The target was an NlpC/P60 domain-containing protein from Alphaproteobacteria.

Target sequence: MDRLVGSYLMTPVDQTQFAGEGVGGNCVQASVASILDLPLSAVPHFLEAAPTPSEWELAFWDWCEERGIGLIRRSGEWIFDGYYLASGPSPRGVNHMVVYRDGVLAHDPHPSRAGVLEVRQTWVLAPLDPAAIRLRTAVSA

Starting minibinder sequence: MKSKEEQFKDLKELLRNRKDKTFGIDIEELPDGKYRLNVIIRSKGEIHPYDLVVTEEELKELL

Predicted starting complex, target first:
């Protein structure tokens, strides 16, 4: 838990599972791993255990809480200074989650790199321990 | 149970000092340009729920 929000270097993590007949892949897992600079396996595949939107979103909130991460979800597009998550419809006809930075797509974990057609929700992971961020920044410099 | 004004005052204080707290905030933009906030703050094992409607200006005060 020494890395809460990637405000410096983001390590892209690609999804490994893909939507079939309207079932979402693991874009949420991959996007969260990217923004938190974690290996894919360190983040749950929230949709696998909790397939409805209300269930996986609660699982995501619970996971963040357990790690000391504040989670802010806002309907529509919000431009945040730094890395955050954006979700919305994809060109493939399924809802999708990607990484944004400063209002611009930073990483789409899907191989198409097509992003989302519209930002329907913006998700910000707020750090609750600023000392962990400073430690990472010092090492990176 | 608490009025909008009381909830807003409490939230401002709790969010100013985030040490030893976790929170989840859901912000929904309403048709009239206001925002519905659903907030859960966990502090020292206690859960403090909030549900209120704020203006954009008020939202900026909280963030």
């Amino acid at each position: 838990m020494d890395r809460l929000v990637g405000s410096y270097l983001m390590t892209p993590v690609d999804q490994t599972q893909f939507a079939g007949e309207g079932v979402g892949g693991n874009c949420v897992q991959a996007s969260v791993a990217s923004i938190l600079d974690l290996p894919l396996s360190a983040v749950p595949h929230f949709l696998e255990a909790a397939p409805t939107p209300s269930e996986w979103e609660l699982a995501f909130w619970d996971w963040c809480e357990e790690r000391g991460i504040g989670l802010i979800r806002r309907s529509g597009e919000w431009i945040f200074d730094g890395y955050y998550l954006a979700s919305g419809p994809s060109p493939r006809g399924v809802n999708h989650m990607v990484v944004y930075r400063d209002g611009v797509l930073a990483h789409d974990p899907h191989p198409s790199r097509a992003g989302v057609l519209e930002v329907r929700q913006t998700w910000v992971l707020a750090p609750l321990d600023p000392a962990a961020i400073r430690l990472r920044t010092a090492v990176s410099a | 149970m608490k009025s909008k004004e009381e909830q807003f005052k409490d939230l401002k204080e709790l969010l100013r000092n985030r040490k030893d707290k976790t929170f989840g905030i859901d912000i929904e933009e309403l048709p009239d340009g206001k925002y519905r906030l659903n907030v859960i703050i966990r502090s020292k094992g206690e859960i403090h729920p909030y549900d209120l409607v704020v203006t954009e200006e008020e939202l900026k005060e909280l963030l």

All structures and binding effects described here were computed, not measured.

Variant D26M was predicted to behave as a weaker binder than the starting design, which served as the current lead. D26, in the binder's first strand, had formed a salt bridge with target R73. Methionine cannot supply that charge pairing, which may explain why the variant had no reliable placement on the target.

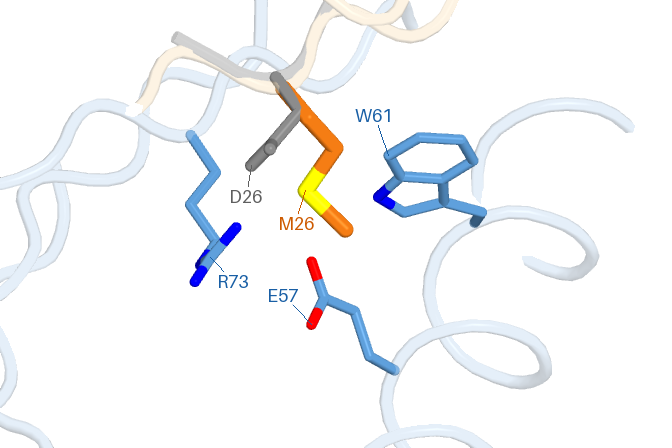
D26M is shown with target E57, W61 and R73, with the old side chain gray, the new one orange and target residues blue. Only one of the repeated predictions is pictured each time, with dashes for its possible hydrogen bonds; the text goes by what most predictions agree on, which may be fewer bonds.

After T22N, G24M and I25T in the first strand, the predicted affinity was lower. In the current lead, T22 rested against target E65, G24 grazed target W61 and L71, and I25 packed against target I72 while pairing its backbone with target L71 and R73. The new contacts could not be assigned with confidence. A polar threonine may have suited I72 poorly, but no mutation was tested separately.

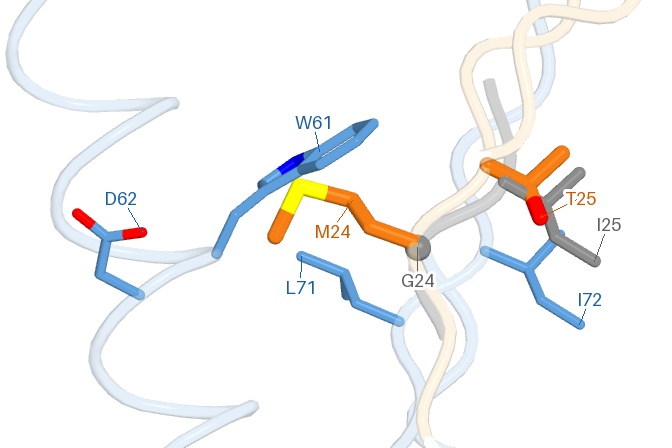
I25T and G24M are overlaid on the earlier design's pose, beside target W61, D62, L71 and I72.

The combination of R18Q, F23S and I27Q worsened predicted binding. Binder loop residue R18 had only brushed target L128, whereas F23 had covered target G70 and I72, and I27 had leaned on target R74. No dependable complex emerged. Making both strand residues polar plausibly removed the packing that supported their backbone hydrogen bonds to the target.

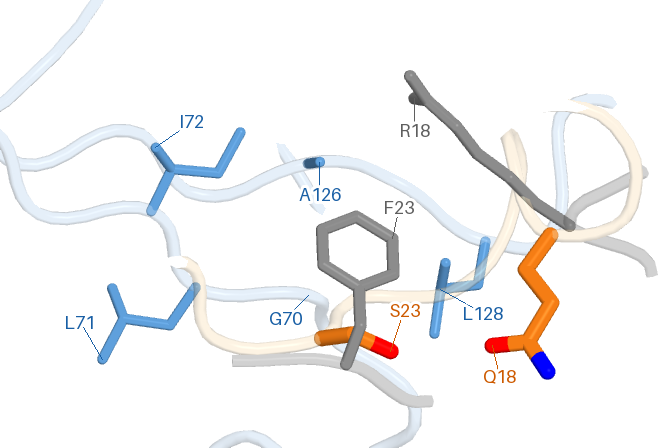
F23S and R18Q are overlaid on the earlier design's pose, beside target G70, L71, I72, A126 and L128.

The E29K form of the binder was expected to grip the target less tightly. E29, in the first strand, had made a backbone hydrogen bond to target S75, and the variant's position was uncertain. Lysine retains the same backbone groups, so the cause may have been its positive charge near target R74.

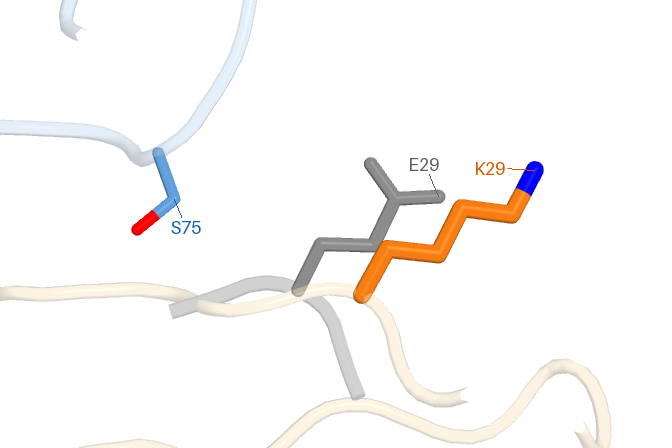
E29K is shown with target S75.

Variant K21S behaved in the predictions as a binder roughly equivalent to the current lead and was not adopted. Either residue at this loop position only skimmed target L128, suggesting that the side chain contributed little. Binder R18 gained a hydrogen bond to the backbone of target P127 without evident benefit.

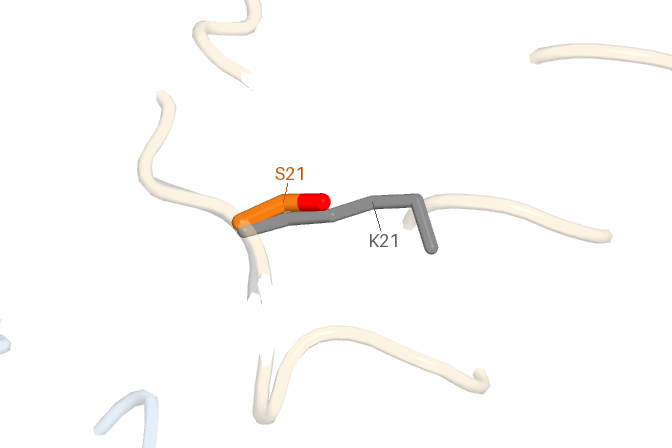
K21S is shown with no target residue close enough to be drawn.

After G24F, E28P and I40L, the predicted affinity was much higher, and this variant became the current lead. Where glycine had offered no side chain, F24 lay against target W61, L71, R73 and W123. L40, in the second strand, also reached target W61, whereas I40 had made no consistent contact. Binder position 28 remained at the fringe of target S75. Filling an aromatic and aliphatic patch around W61 was the likely source of the gain, although this variant alone could not apportion it.

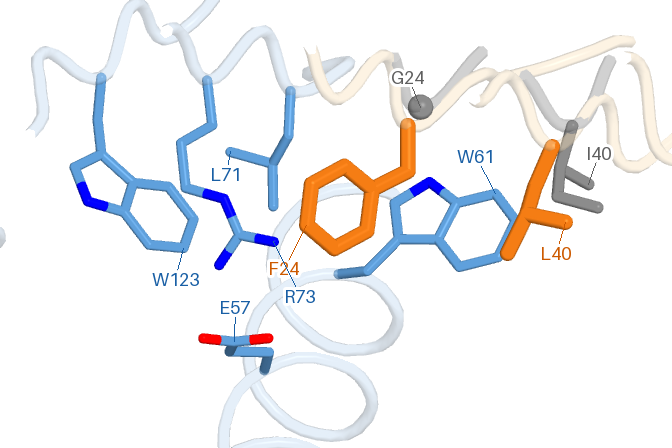
G24F and I40L are shown with target E57, W61, L71, R73 and W123.

The mutation D26Y greatly worsened predicted binding. It removed the salt bridge to target R73 and left no trustworthy bound arrangement. Since neither methionine nor tyrosine had been able to replace aspartate, this strand position appeared to need negative charge more than bulk.

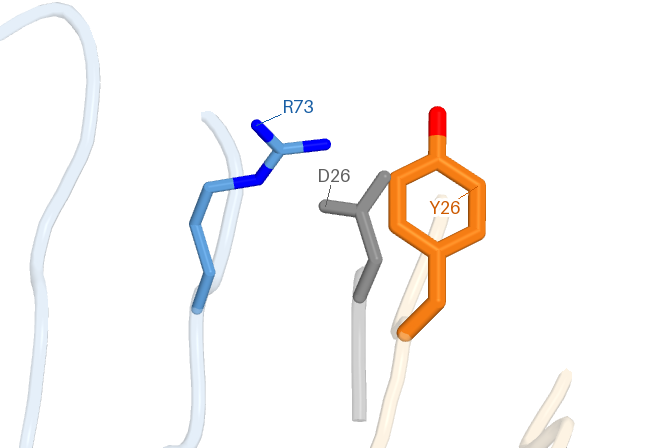
D26Y is shown with target R73.

The form carrying F24M, Y35K and L63F was modelled as gripping the target far less tightly. M24 retained only target W61 from the patch that phenylalanine had covered. In the second strand, Y35 had packed against target R74 and hydrogen-bonded to it, whereas K35 put a like charge beside it. Terminal F63 touched target I72 and W78, as leucine had. Reduced packing and charge repulsion could both have contributed, despite a new salt bridge between binder E56 and target R74.

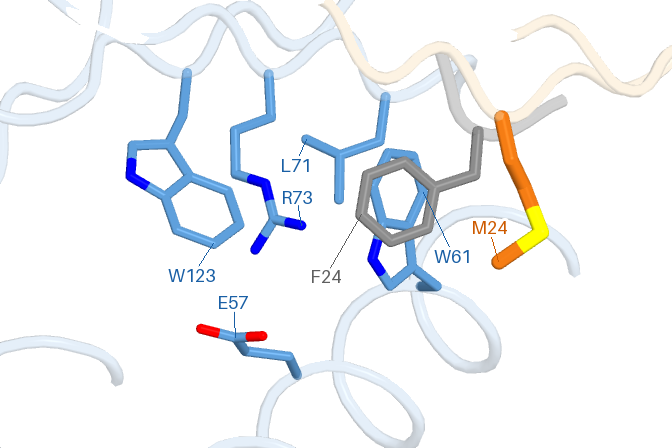
F24M is shown with target E57, W61, L71, R73 and W123.

Variant P28E was predicted to be an improved binder and became the current lead, restoring the original glutamate while keeping F24 and L40. Either residue at position 28 made only marginal contact with target S75, but neighbouring binder E29 gained a salt bridge with target R74. Removing proline may have relaxed the strand enough to allow this pairing. The earlier large gain had therefore probably come in spite of E28P.

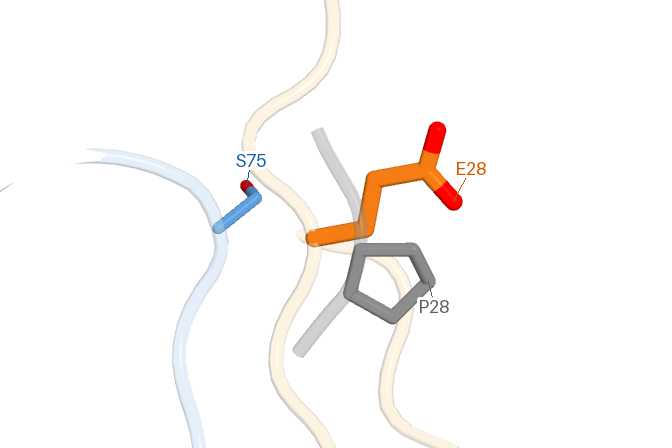
P28E is shown with target S75.

After R18L, K21N and F23L, the computed affinity was much lower. L18 stayed against target L128 but lost arginine's hydrogen bond to the target P127 backbone, and N21 remained peripheral. L23 preserved the backbone hydrogen bonds to target W61 and L71, yet gave up the ring's packing against target L71, I72 and A126. That smaller footprint was a plausible cause, though the loop mutations could not be excluded.

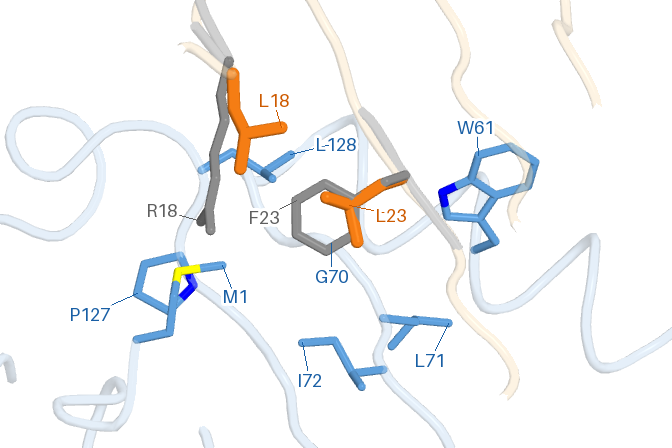
F23L and R18L are shown with target W61, G70, L71, I72, P127 and L128.

Together, I25L, I27M and L40Q weakened predicted binding. All three new residues kept their predecessors' target partners, so the contacts explained little. Elsewhere, binder F23 lost its packing with target A126, and binder E28 settled against target S75. Polar glutamine may have been a poorer neighbour for target W61, or the loss of two β-branched isoleucines may have loosened the first strand.

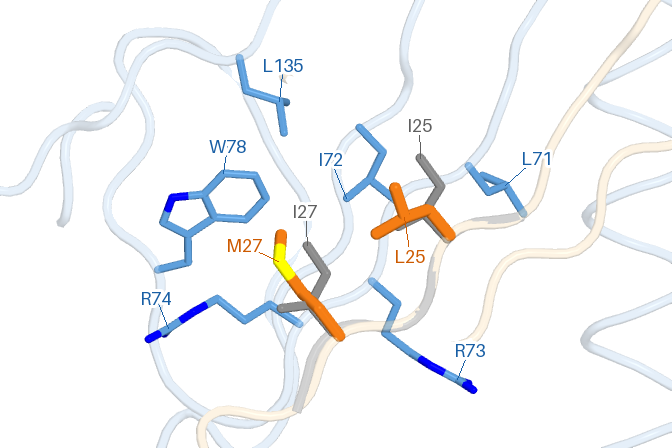
I27M and I25L are shown with target L71, I72, R73, R74 and W78, with the old binder laid onto the new pose.

The form with R18K, E28K and L63F was expected to hold the target less tightly. K18 kept contact with target L128 but lacked the hydrogen bond to target P127. K28, like glutamate, scarcely met target S75, while F63 packed against target I72 and W78, which leucine only grazed in the current lead. The lost hydrogen bond or the added positive charge near the target's arginines may have outweighed that packing.

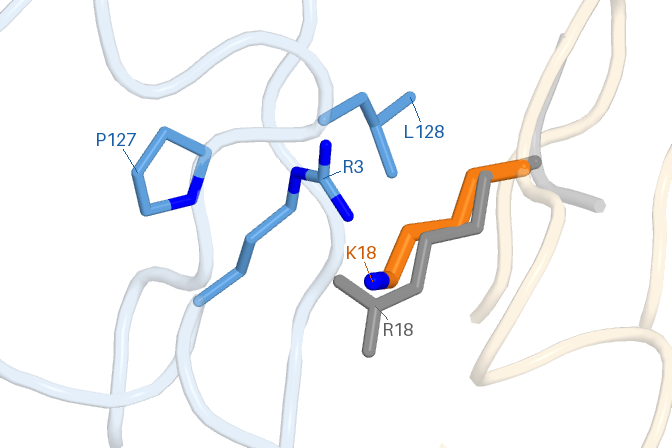
R18K is shown with target R3, P127 and L128.

The variant combining R18P, T22S and L40M was predicted to bind about as well as the current lead and was not carried forward. P18 remained against target L128 without bonding to target P127. S22 hydrogen-bonded to target W61 and kept contact with target E65, but lacked threonine's packing against W61 and L128. M40 reached target L58 as well as W61, and binder I47 also met W61. These gains and losses may have cancelled out.

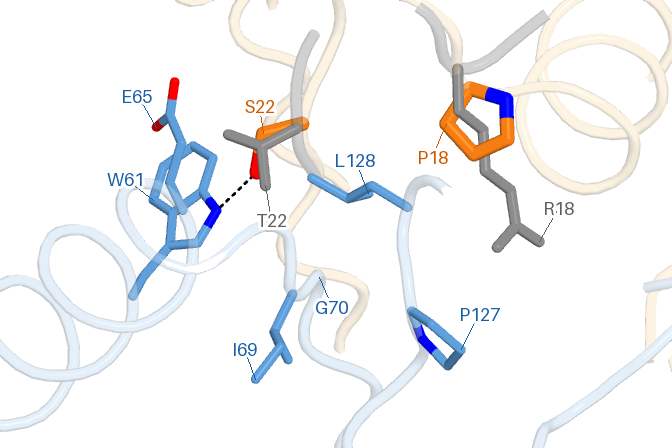
T22S and R18P are shown with target W61, E65, P127 and L128.

After R18Q, F24N and E28R, the predicted affinity fell sharply, and no credible bound structure was obtained. In the current lead, R18 had engaged target P127 and L128, F24 had filled the patch around target W61 and W123, and E28 had hardly reached target S75. Small, polar asparagine was probably ill suited to that patch, and R28 added positive charge near the target's arginines, but the effects were not separable.

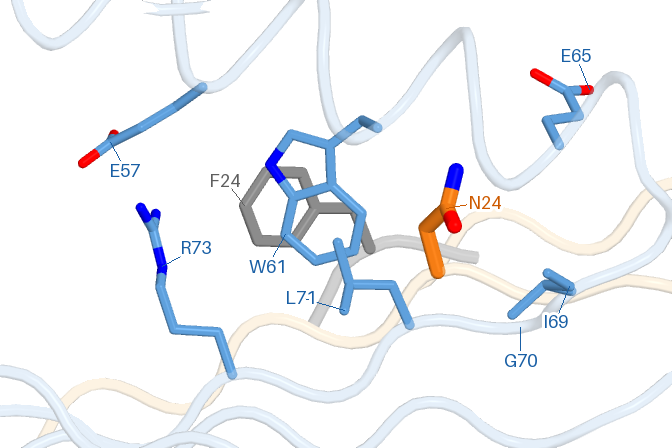
F24N is shown with target E57, W61, E65, L71 and R73.

Combining R18P, T22S and I25V improved predicted binding, and all three passed into the current lead. P18 again kept target L128 and lost the bond to target P127. S22 hydrogen-bonded to target W61, this time also retaining packing against it. V25 preserved isoleucine's backbone pairing and its contact with target I72, while binder L63 gained packing against target W78. Because R18P and T22S had been neutral alongside L40M, the difference pointed to the compact, β-branched valine, to keeping L40, or to both.

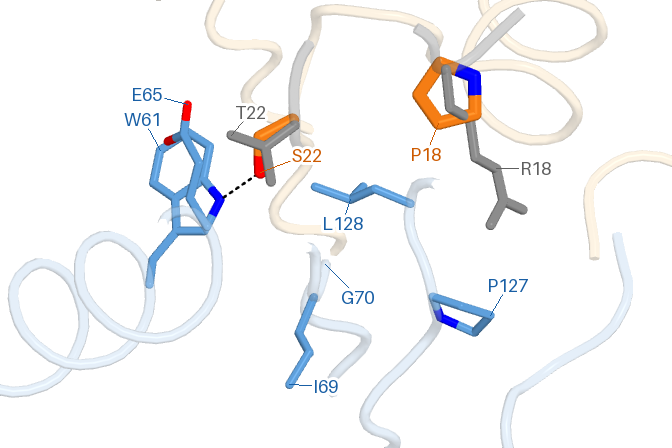
T22S and R18P are shown with target W61, E65, I69, G70, P127 and L128.

The form bearing F24A, E28H and L62I was computed to grip the target much less tightly. F24 had spanned target E57, W61, L71, R73 and W123, whereas alanine reached only W61. H28 stayed marginal to target S75, and position 62, in the binder's second helix, made no lasting target contact with either side chain. Binder S22 and F23 also lost packing against target W61 and L71, respectively. Removal of the ring was the most likely cause, consistent with the other variants that replaced F24.

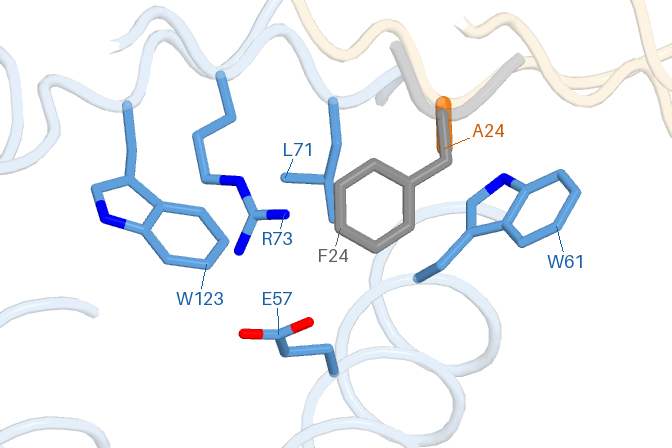
F24A is shown with target E57, W61, L71, R73 and W123.

The variant with L15Q, F23L and L62V was predicted to be a severely compromised binder. Q15, in the first helix, gained only a glancing contact with target P130, and V62 stayed off the interface, although adjacent L63 lost its packing with target W78. L23 kept its backbone hydrogen bonds but none of phenylalanine's packing against target G70, L71, I72, A126 and L128. Both variants containing F23L thus fared much worse, suggesting a need for the ring, although neither isolated it.

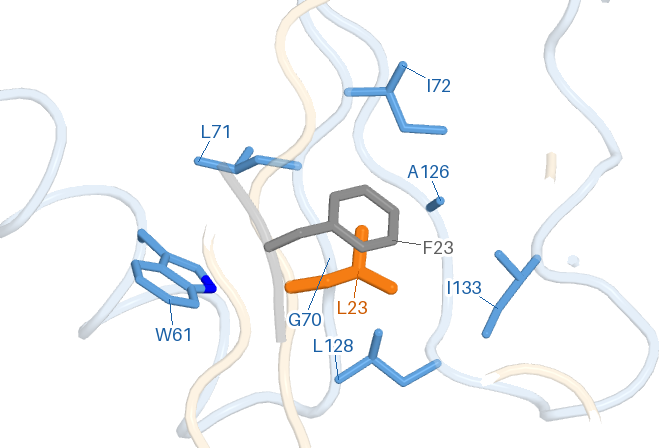
F23L is shown with target W61, G70, L71, I72, A126 and L128.

After V25P, the expected affinity was far lower, and the binder could not be placed reliably. V25 had paired its backbone with target L71 and R73 and rested its side chain on target I72. Proline lacks an amide hydrogen and fits poorly within a β-strand, so it probably disrupted the pairing at the centre of the interface.

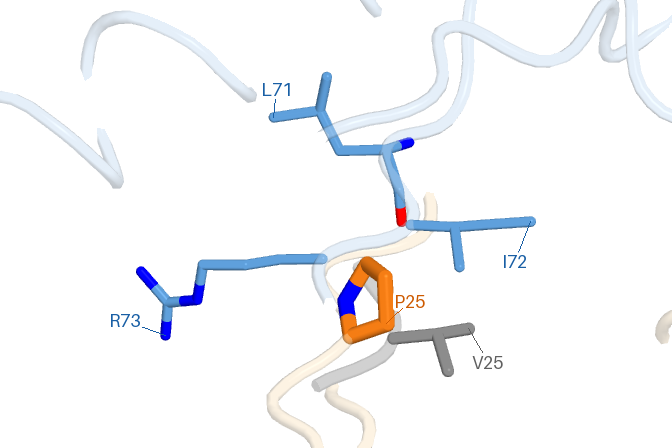
V25P is overlaid on the earlier design's pose, beside target L71, I72 and R73.

The best design overall carried R18P, T22S, G24F, I25V and I40L. It was predicted to bind far better than the starting design, and its interface was modelled with confidence.

Final sequence: MKSKEEQFKDLKELLRNPKDKSFFVDIEELPDGKYRLNVLIRSKGEIHPYDLVVTEEELKELL

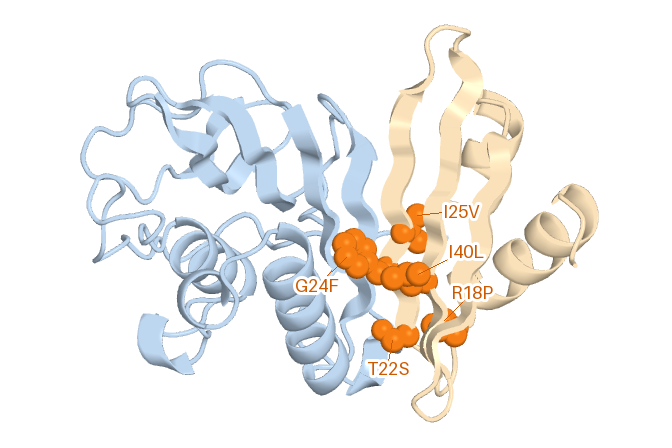
The final complex is shown with the target pale blue, the binder pale orange and the side chains that differ from the start as orange spheres.

For this target, the predictions favored a binder strand that paired its backbone, through positions 23, 25 and 27, with target L71, R73 and S75. Nonpolar, β-branched side chains suited positions 25 and 27. Phenylalanine was preferred at 23, covering target G70 to I72, A126 and L128, and at 24, filling the patch around target W61 and W123, although these preferences were inferred from combined mutations. Binder L40, I47 and a small hydroxyl-bearing residue at 22 further surrounded target W61.

The predictions also favored complementary charge, with binder D26 and E29 facing target R73 and R74. Binder R42, which was never varied, paired with target D62 and E65, while loop positions 18 and 21 tolerated some change. The features to avoid, on this computed evidence, were proline in the pairing strand, smaller or nonaromatic residues at 23 and 24, polar replacements at the nonpolar contacts, loss of the acid at 26, and positive charge near the target's arginines.